Biochemist: Which surface of the target, a bacterial translation initiation factor, does this nanobody cover?

The target sequence: MKPSKNNSSIVYSTDPDFKPEEEPSEQPVYTKSHELRLSLDRKQRAGKSVTIIEGFREPIEDIEALAKKLKSKCATGGTIKNRVIEIQGDHRAKIEAELTSLGYKVKRVGG

The starting nanobody: QVQLVESGGGPVEAGGSLRLSCAASGRTSDIQAIAWFRQAPGKEREFLSVLLLLSDRTSIADSVKGRFTMSRDPAKITVYLQMNGLKPEDTAVYYCAATRLLAVTPSEFEEKADDWGQGTQVTVSS

Computed backbone of the complex, before any changes:
């Protein structure tokens, strides 16, 4: 029972050069994004900014739950638009730390 | 820093039901998921179910789907595994485990689990 014990997500069929092993590989117990993109959007007025988190593949219920947690952690408002979380203010460091603690790989985009 | 205590195991006749509890105490605020596993003598640990505390979504392994369900007490970090239609092959030590990381697969959950209970024995006769 040897090769199926690595920690990777299920790998869908590819083009193996050798005989494929028997039917694989562990199925995921739920859908989770591997990598999220984190950026800052600066609004035109009064120097307001919005921290943007995108790249979610999870069901909307999980995104909503995460957004609620992030709003609480940052003590600010926020919303979800089109599967993107928007948190008022520049909270990139705190949000990145929280997402990383949850197991997401986080890519900062922009500056 | 988290203690997990399983309870509710014991002997039961085939076809019967049990409800297992997993009570978490200590620094529970960062727990993201709690899962149930079981291990029969001479076998590898088998994933049974997981509950995501942030969203309350659950996932149940195919081998027990339809017979086992997972739930939690909304007021505290106590999760339950309701086991119906028990069979002798369900005889095992049942463990709960908790993680601060979201995991995607049973093996990833087992690897990333931060805390495990000591287990509760379920013995299904006949």
């Amino acid at each position: 029972m040897k090769p199926s014990k690595n920690n990777s997500s299920i790998v869908y069929s590819t083009d193996p050069d050798f005989k494929p092993e028997e039917e694989p590989s562990e199925q995921p117990v739920y859908t989770k994004s591997h990598e999220l993109r984190l950026s800052l959007d600066r609004k035109q007025r009064a120097g307001k900014s919005v921290t943007i988190i995108e790249g979610f593949r999870e069901p909307i219920e999980d995104i909503e739950a995460l957004a609620k947690k992030l709003k609480s952690k940052c003590a600010t408002g926020g919303t979800i638009k089109n599967r993107v979380i928007e948190i008022q203010g520049d909270h990139r460091a705190k949000i990145e730390a929280e997402l990383t603690s949850l197991g997401y790989k986080v890519k900062r985009v922009g500056g | 820093q988290v203690q997990l205590v399983e309870s509710g195991g014991g002997p039961v006749e085939a076809g019967g039901s049990l409800r297992l509890s997993c009570a978490a105490s200590g620094r529970t605020s960062d727990i993201q998921a709690i899962a149930w596993f079981r291990q029969a003598p001479g076998k590898e640990r088998e994933f049974l179910s997981v509950l995501l505390l942030l969203s309350d979504r659950t996932s149940i392994a195919d081998s027990v789907k339809g017979r086992f369900t997972m739930s939690r007490d909304p007021a505290k970090i106590t999760v339950y595994l309701q086991m119906n239609g028990l069979k002798p092959e369900d005889t095992a030590v049942y463990y709960c485990a908790a993680t601060r990381l979201l995991a995607v697969t049973p093996s990833e959950f087992e690897e990333k689990a931060d805390d495990w209970g000591q287990g509760t024995q379920v013995t299904v006769s006949s």

Structural biologist: It covers an extended loop from target E26 to K32, a helix bearing D62, A65, L66 and K69, and the end of another helix at S101 and L102. The binder's CDR2 meets the first helix, while CDR3 spans the loop and the second helix. Numbering is sequential along each chain, not an antibody scheme. Every structure and outcome here is a computed prediction, not a measurement.

Biochemist: Taking the starting design as the baseline, is a variant with binder changes S55→Y, E108→L and E111→H stronger or weaker?

Structural biologist: Predicted to be far weaker, with no reliable binding arrangement. Binder S55 hydrogen-bonds to target D62, and tyrosine may be too bulky there. Neither glutamate has a steady target contact, but their changes could still contribute.

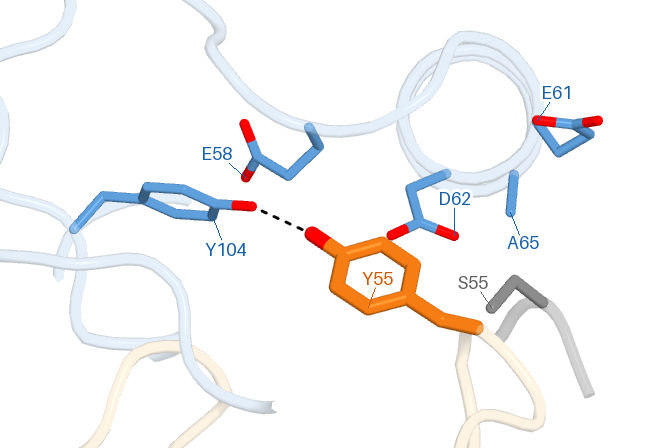
Binder S55→Y near target E61, D62 and A65, with the old side chain gray, the new one orange and target residues blue. These views use one predicted model apiece and draw its polar contacts as dashes; the text goes by what most predictions agree on, which may be fewer bonds.

Biochemist: Does V104→H with S107→Y bind more tightly?

Structural biologist: No, predicted binding is much weaker, and its geometry is uncertain. Binder V104 rests against target K32 and shares a backbone hydrogen bond with V29, while binder S107 hydrogen-bonds to target E26. Two aromatic rings may crowd this close approach.

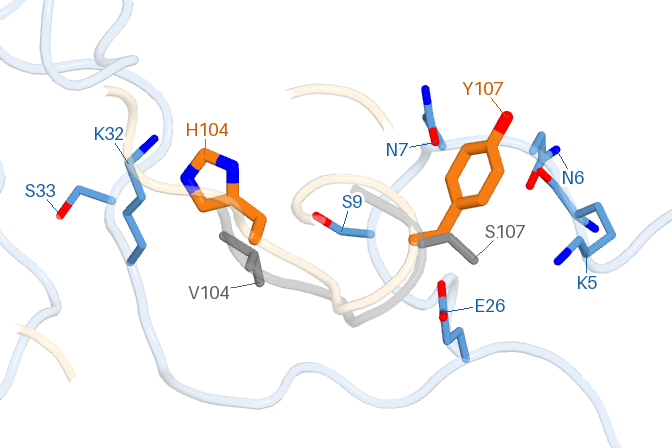
Binder V104→H and S107→Y near target E26, K32 and S33.

Biochemist: Is L52→I an improvement?

Structural biologist: Yes, a predicted improvement, and it becomes the baseline. Binder L52 lies against target Y30, whereas isoleucine has no steady contact and the binder shifts. Binder A103 gains a backbone hydrogen bond with target L102 and packing on Y104, and binder L102 now packs against target L102. CDR3 gives up hydrogen bonds to target V29 and Y30 and a contact with K32. The benefit probably comes indirectly, through this reseating.

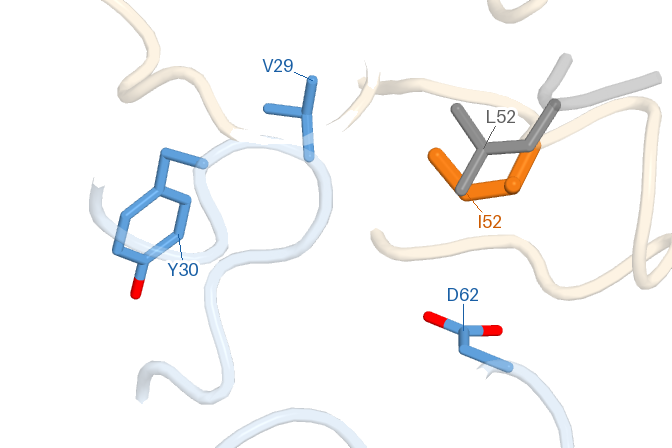
Binder L52→I near target V29, Y30 and D62.

Biochemist: What would you anticipate from S55→D, S59→A and L102→F?

Structural biologist: A steep predicted decline, with no dependable docking. Aspartate puts a negative charge where binder S55 hydrogen-bonds to target D62, so repulsion is plausible. Alanine trims the residue touching target P28, and phenylalanine enlarges the one against target L102. Their effects can't be separated.

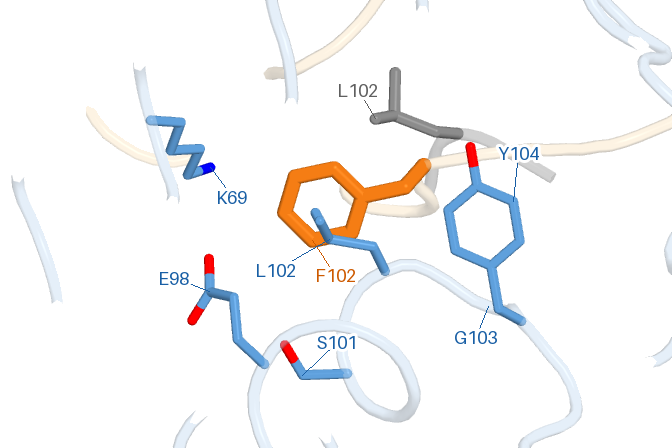
Binder L102→F near target K69, L102 and Y104.

Biochemist: Would L54→S with L102→P destabilise the complex?

Structural biologist: Yes, severely in the prediction, which settles on no clear complex. Serine can't match binder L54's hydrophobic contact with target A65, L66 and K69. Proline has no backbone NH and restricts the chain just where it hydrogen-bonds with target L102. Either could be responsible.

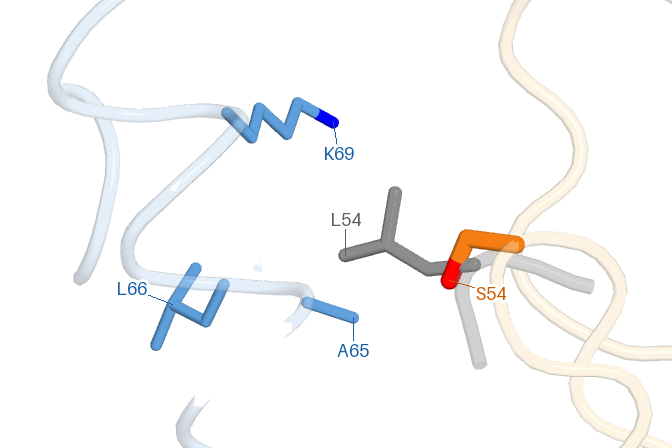
Binder L54→S near target A65, L66 and K69.

Biochemist: Is R57→Y alone stronger or weaker?

Structural biologist: Much weaker by prediction, with the binder's placement uncertain. Binder R57 lies against target P59 and forms a salt bridge with D62. Tyrosine has no positive charge, and because this change stands alone, it suggests arginine suits this acidic patch.

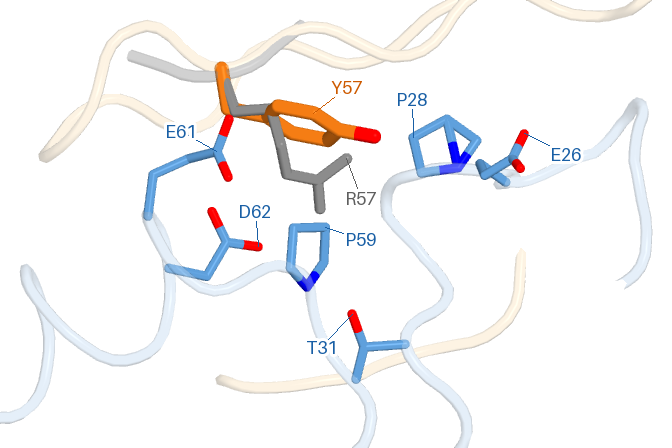
Binder R57→Y near target P59, E61 and D62.

Biochemist: Do I52→E, S55→T and T105→K tighten binding?

Structural biologist: No, computed binding is far weaker, without a trustworthy orientation. Binder I52 has no steady target contact, but a charge there might disturb CDR2. Threonine adds a branch beside target D62, and lysine brings like charge toward target K32, which binder T105 only grazes. All are possible causes.

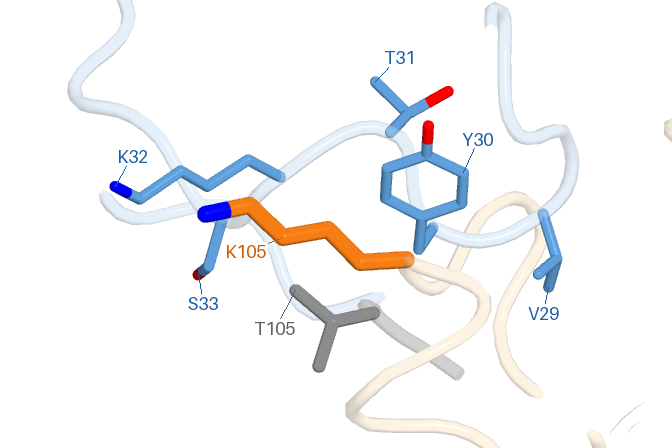
Binder T105→K near target Y30, T31 and K32.

Biochemist: Do V50→L, R57→V and E108→L improve on the baseline?

Structural biologist: No, they're a large predicted step backward, and no convincing complex emerges. Valine can't keep binder R57's salt bridge to target D62, which fits the tyrosine result. Leucine also enlarges framework-adjacent binder V50 where it meets target V29, while binder E108 has no steady contact to lose.

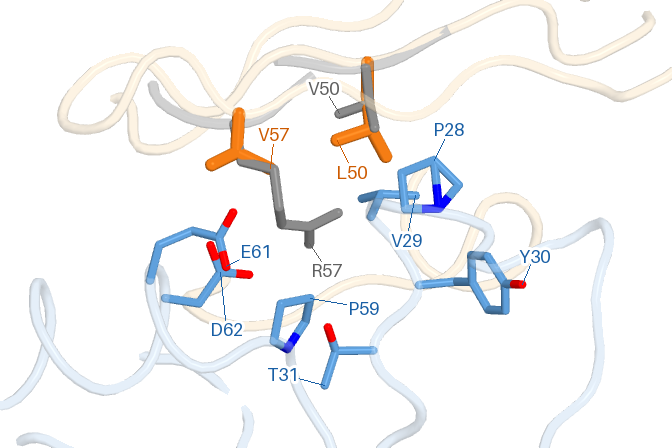
Binder R57→V and V50→L near target V29, P59 and D62.

Biochemist: What outcome do you expect for L54→F, L101→F and L102→A?

Structural biologist: A sharp predicted decline, leaving the docking unresolved. Binder L54 sits on the target helix at A65, L66 and K69, and binder L101 and L102 both touch target L102. The replacements stay hydrophobic, so shape may matter, though no one change is isolated.

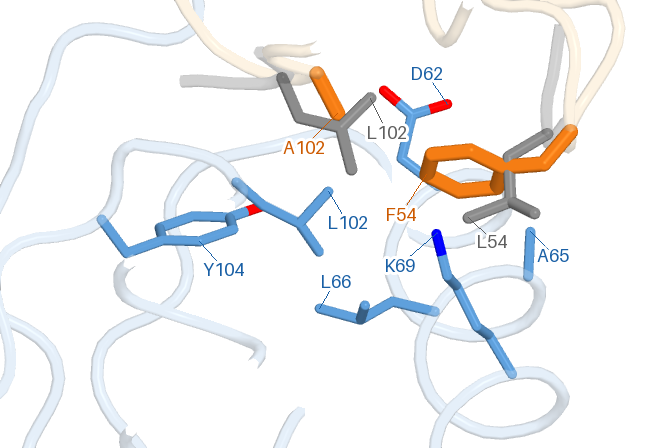
Binder L54→F and L102→A near target A65, L66, K69 and L102.

Biochemist: Would L101→R, A103→K and V104→I make the complex less stable?

Structural biologist: Yes, much less stable in the model, with no reliable fit. Binder L101 touches target L102, and binder A103 nestles against target G103 and Y104. Long, charged side chains probably suit this snug patch poorly. Isoleucine is a milder change, at a residue only brushing target V29 to T31.

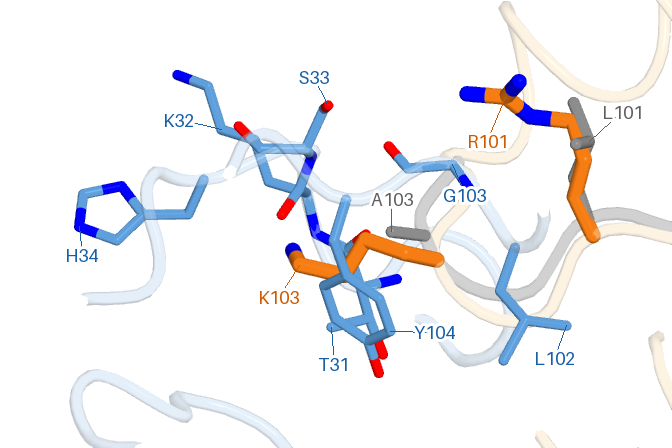
Binder A103→K and L101→R near target K32, L102, G103 and Y104.

Biochemist: Is L54→I with R57→K stronger or weaker?

Structural biologist: Predicted to be far weaker, with no well-defined placement, though both changes are conservative. Isoleucine branches differently against target A65, L66 and K69. Lysine keeps the charge facing target D62 but lacks arginine's broad hydrogen-bonding group. Either difference might matter.

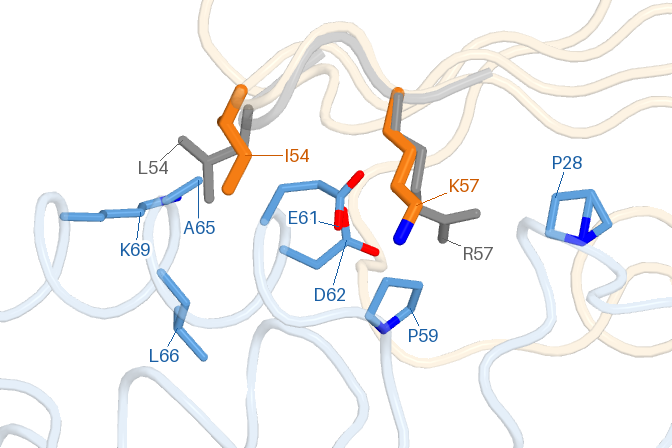
Binder R57→K and L54→I near target D62, A65, L66 and K69.

Biochemist: Does the variant with S55→N, S59→Y and T105→D bind more tightly?

Structural biologist: Yes, it's predicted to bind more tightly, and all three changes join the baseline. Binder N55 keeps serine's hydrogen bond to target D62, adds one to the E61 backbone and touches A65. Binder Y59 spreads over target E26, Q27 and P28, where serine meets only P28. Binder D105 turns a glancing contact into packing on target T31 and K32, with a hydrogen bond to the K32 backbone. The binder shifts, and its P106 leaves target V29. Each new side chain could contribute to the gain.

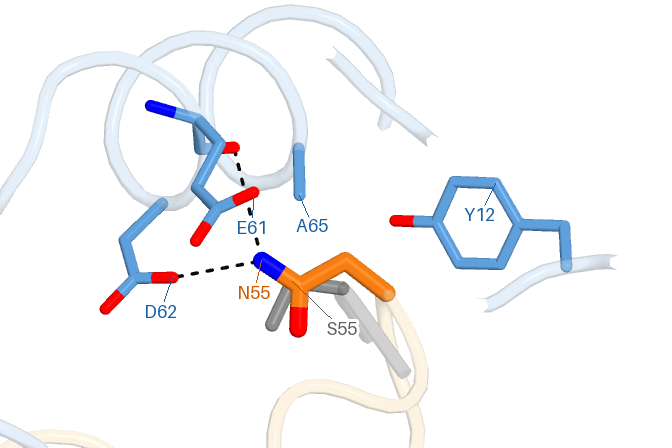
Binder S55→N near target E61, D62 and A65.

Biochemist: Is L102→W with D105→P an improvement?

Structural biologist: No, it's a major predicted setback, with the binding mode unclear. Tryptophan may overfill the space binder L102 occupies against target L102 and Y104. Proline removes the aspartate and stiffens the chain where it hydrogen-bonds to target K32.

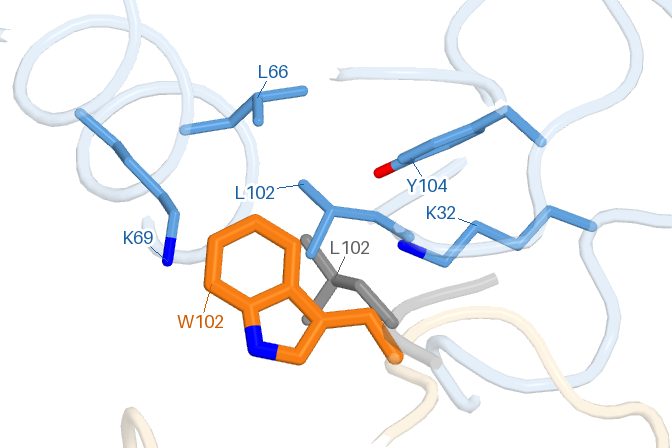
Binder L102→W near target K32, L102 and Y104.

Biochemist: What would you anticipate from A33→L with D56→N?

Structural biologist: A predicted improvement, so both are carried forward. Binder A33, in CDR1, has no steady target contact, and leucine only brushes target Y30. Binder position 56 makes no steady contact before or after. The contacts don't really explain this gain.

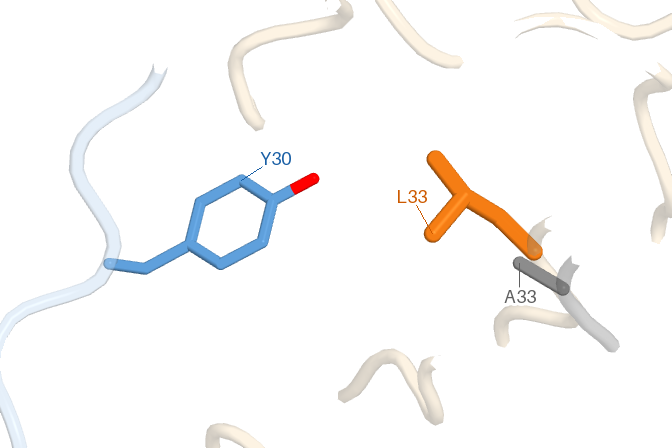
Binder A33→L near target Y30.

Biochemist: Would L54→K destabilise the complex?

Structural biologist: Yes, greatly by prediction, leaving no credible docking. Binder L54 lies against target A65 and K69. Lysine replaces a compact hydrophobic group with a positive charge beside another lysine, so poorer packing and repulsion are both plausible. This time the position is tested alone.

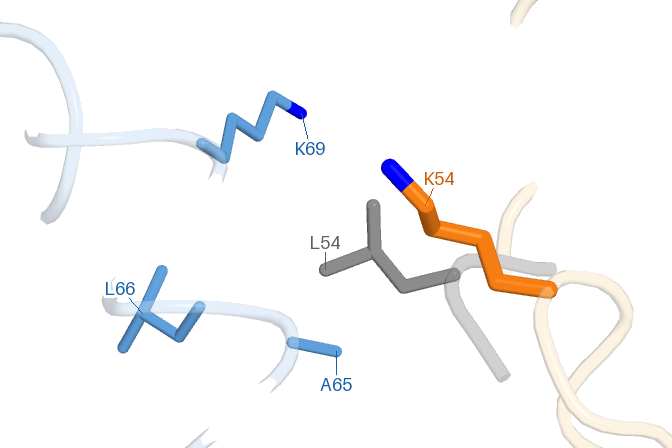
Binder L54→K near target A65, L66 and K69.

Biochemist: Is the variant with N55→L, R57→K and E108→L stronger or weaker?

Structural biologist: Far weaker in the prediction, with the binder shifted. Binder L55 touches target Y30 and D62 but loses asparagine's hydrogen bonds to E61 and D62. Binder K57 keeps the D62 salt bridge without arginine's packing on P59 and E61. Binder position 108 still has no steady contact, and binder L101 leaves target L102. The salt bridge alone seems insufficient.

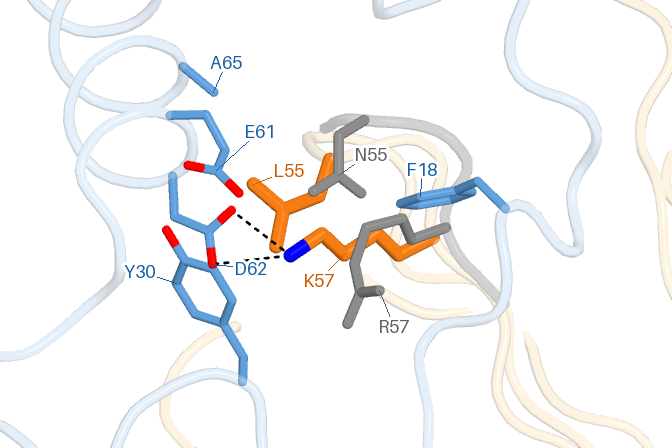
Binder R57→K and N55→L near target Y30, E61 and D62.

Biochemist: Do L101→F, A103→G and P106→L give tighter binding?

Structural biologist: No, modelled binding is weaker. Binder F101 still meets target L102. Binder G103 keeps the backbone hydrogen bond to that leucine but loses alanine's packing on target G103 and Y104, and binder L106 only skims target Y30, where proline sits firmly. Binder L102 gains contact with target Y104, apparently too little to compensate. Glycine and the loss of proline may also loosen CDR3.

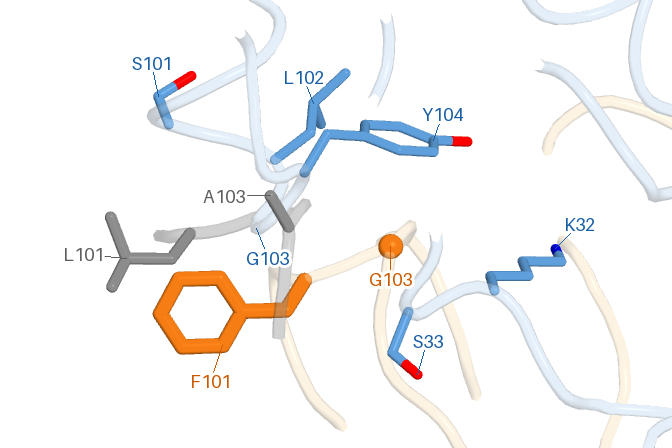
Binder A103→G and L101→F near target L102, G103 and Y104.

Biochemist: Is R57→Y an improvement on the current baseline?

Structural biologist: No, it's again a large predicted step backward, with no dependable placement. Binder R57 here lies along target P59 and E61 and pairs with D62. The changes around it don't appear to make arginine dispensable.

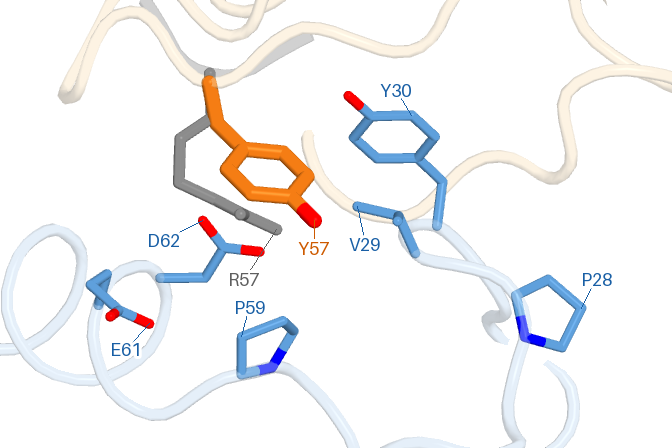
Binder R57→Y near target P59, E61 and D62.

Biochemist: What do you expect from N55→F with L102→R?

Structural biologist: A large computed decline, with the arrangement in doubt. Phenylalanine can't form binder N55's side-chain hydrogen bonds to target E61 and D62. Arginine puts a charge where binder L102 meets target L102. Both look like chemical mismatches, though neither is tested alone.

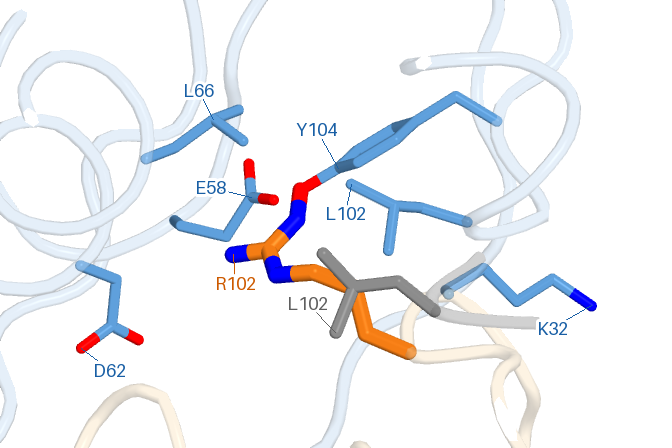
Binder L102→R near target K32, L102 and Y104.

Biochemist: Which design comes out best overall?

Structural biologist: The one carrying A33→L, L52→I, S55→N, D56→N, S59→Y and T105→D. It's predicted to bind far better than the start, with a confidently modelled interface.

Its sequence: QVQLVESGGGPVEAGGSLRLSCAASGRTSDIQLIAWFRQAPGKEREFLSVLILLNNRTYIADSVKGRFTMSRDPAKITVYLQMNGLKPEDTAVYYCAATRLLAVDPSEFEEKADDWGQGTQVTVSS

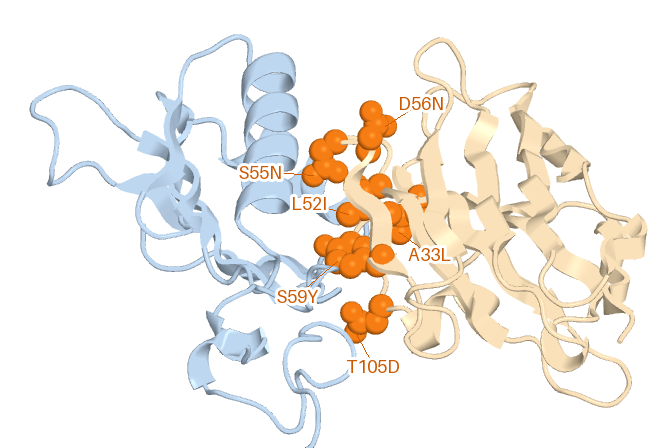
The whole final complex, with the target pale blue, the binder pale orange and side chains that differ from the start as orange spheres.

Biochemist: So what does this target want from a binder?

Structural biologist: On the helix, the predictions favor binder R57 pairing with target D62 and lying along P59 and E61, and binder L54 against target A65 and K69. Single changes support both. Between them they favor binder N55, a modest polar side chain that hydrogen-bonds to target E61 and D62.

Around target L102 to Y104, they favor binder L101, L102 and A103, with aliphatic side chains and backbone hydrogen bonds to target L102. Along the loop, they favor binder Y59 over target P28 to Y30, binder P106 on target Y30 and binder D105 at the K32 backbone. These preferences come from grouped changes, so they're less certain. Isoleucine at binder 52 seems to help indirectly, by reseating the interface.

The predictions argue most directly against tyrosine at binder 57 and lysine at 54. More tentatively, they disfavor bulky, hydrophobic or acidic side chains at binder 55, and charges, large rings or proline at binder 101 to 103.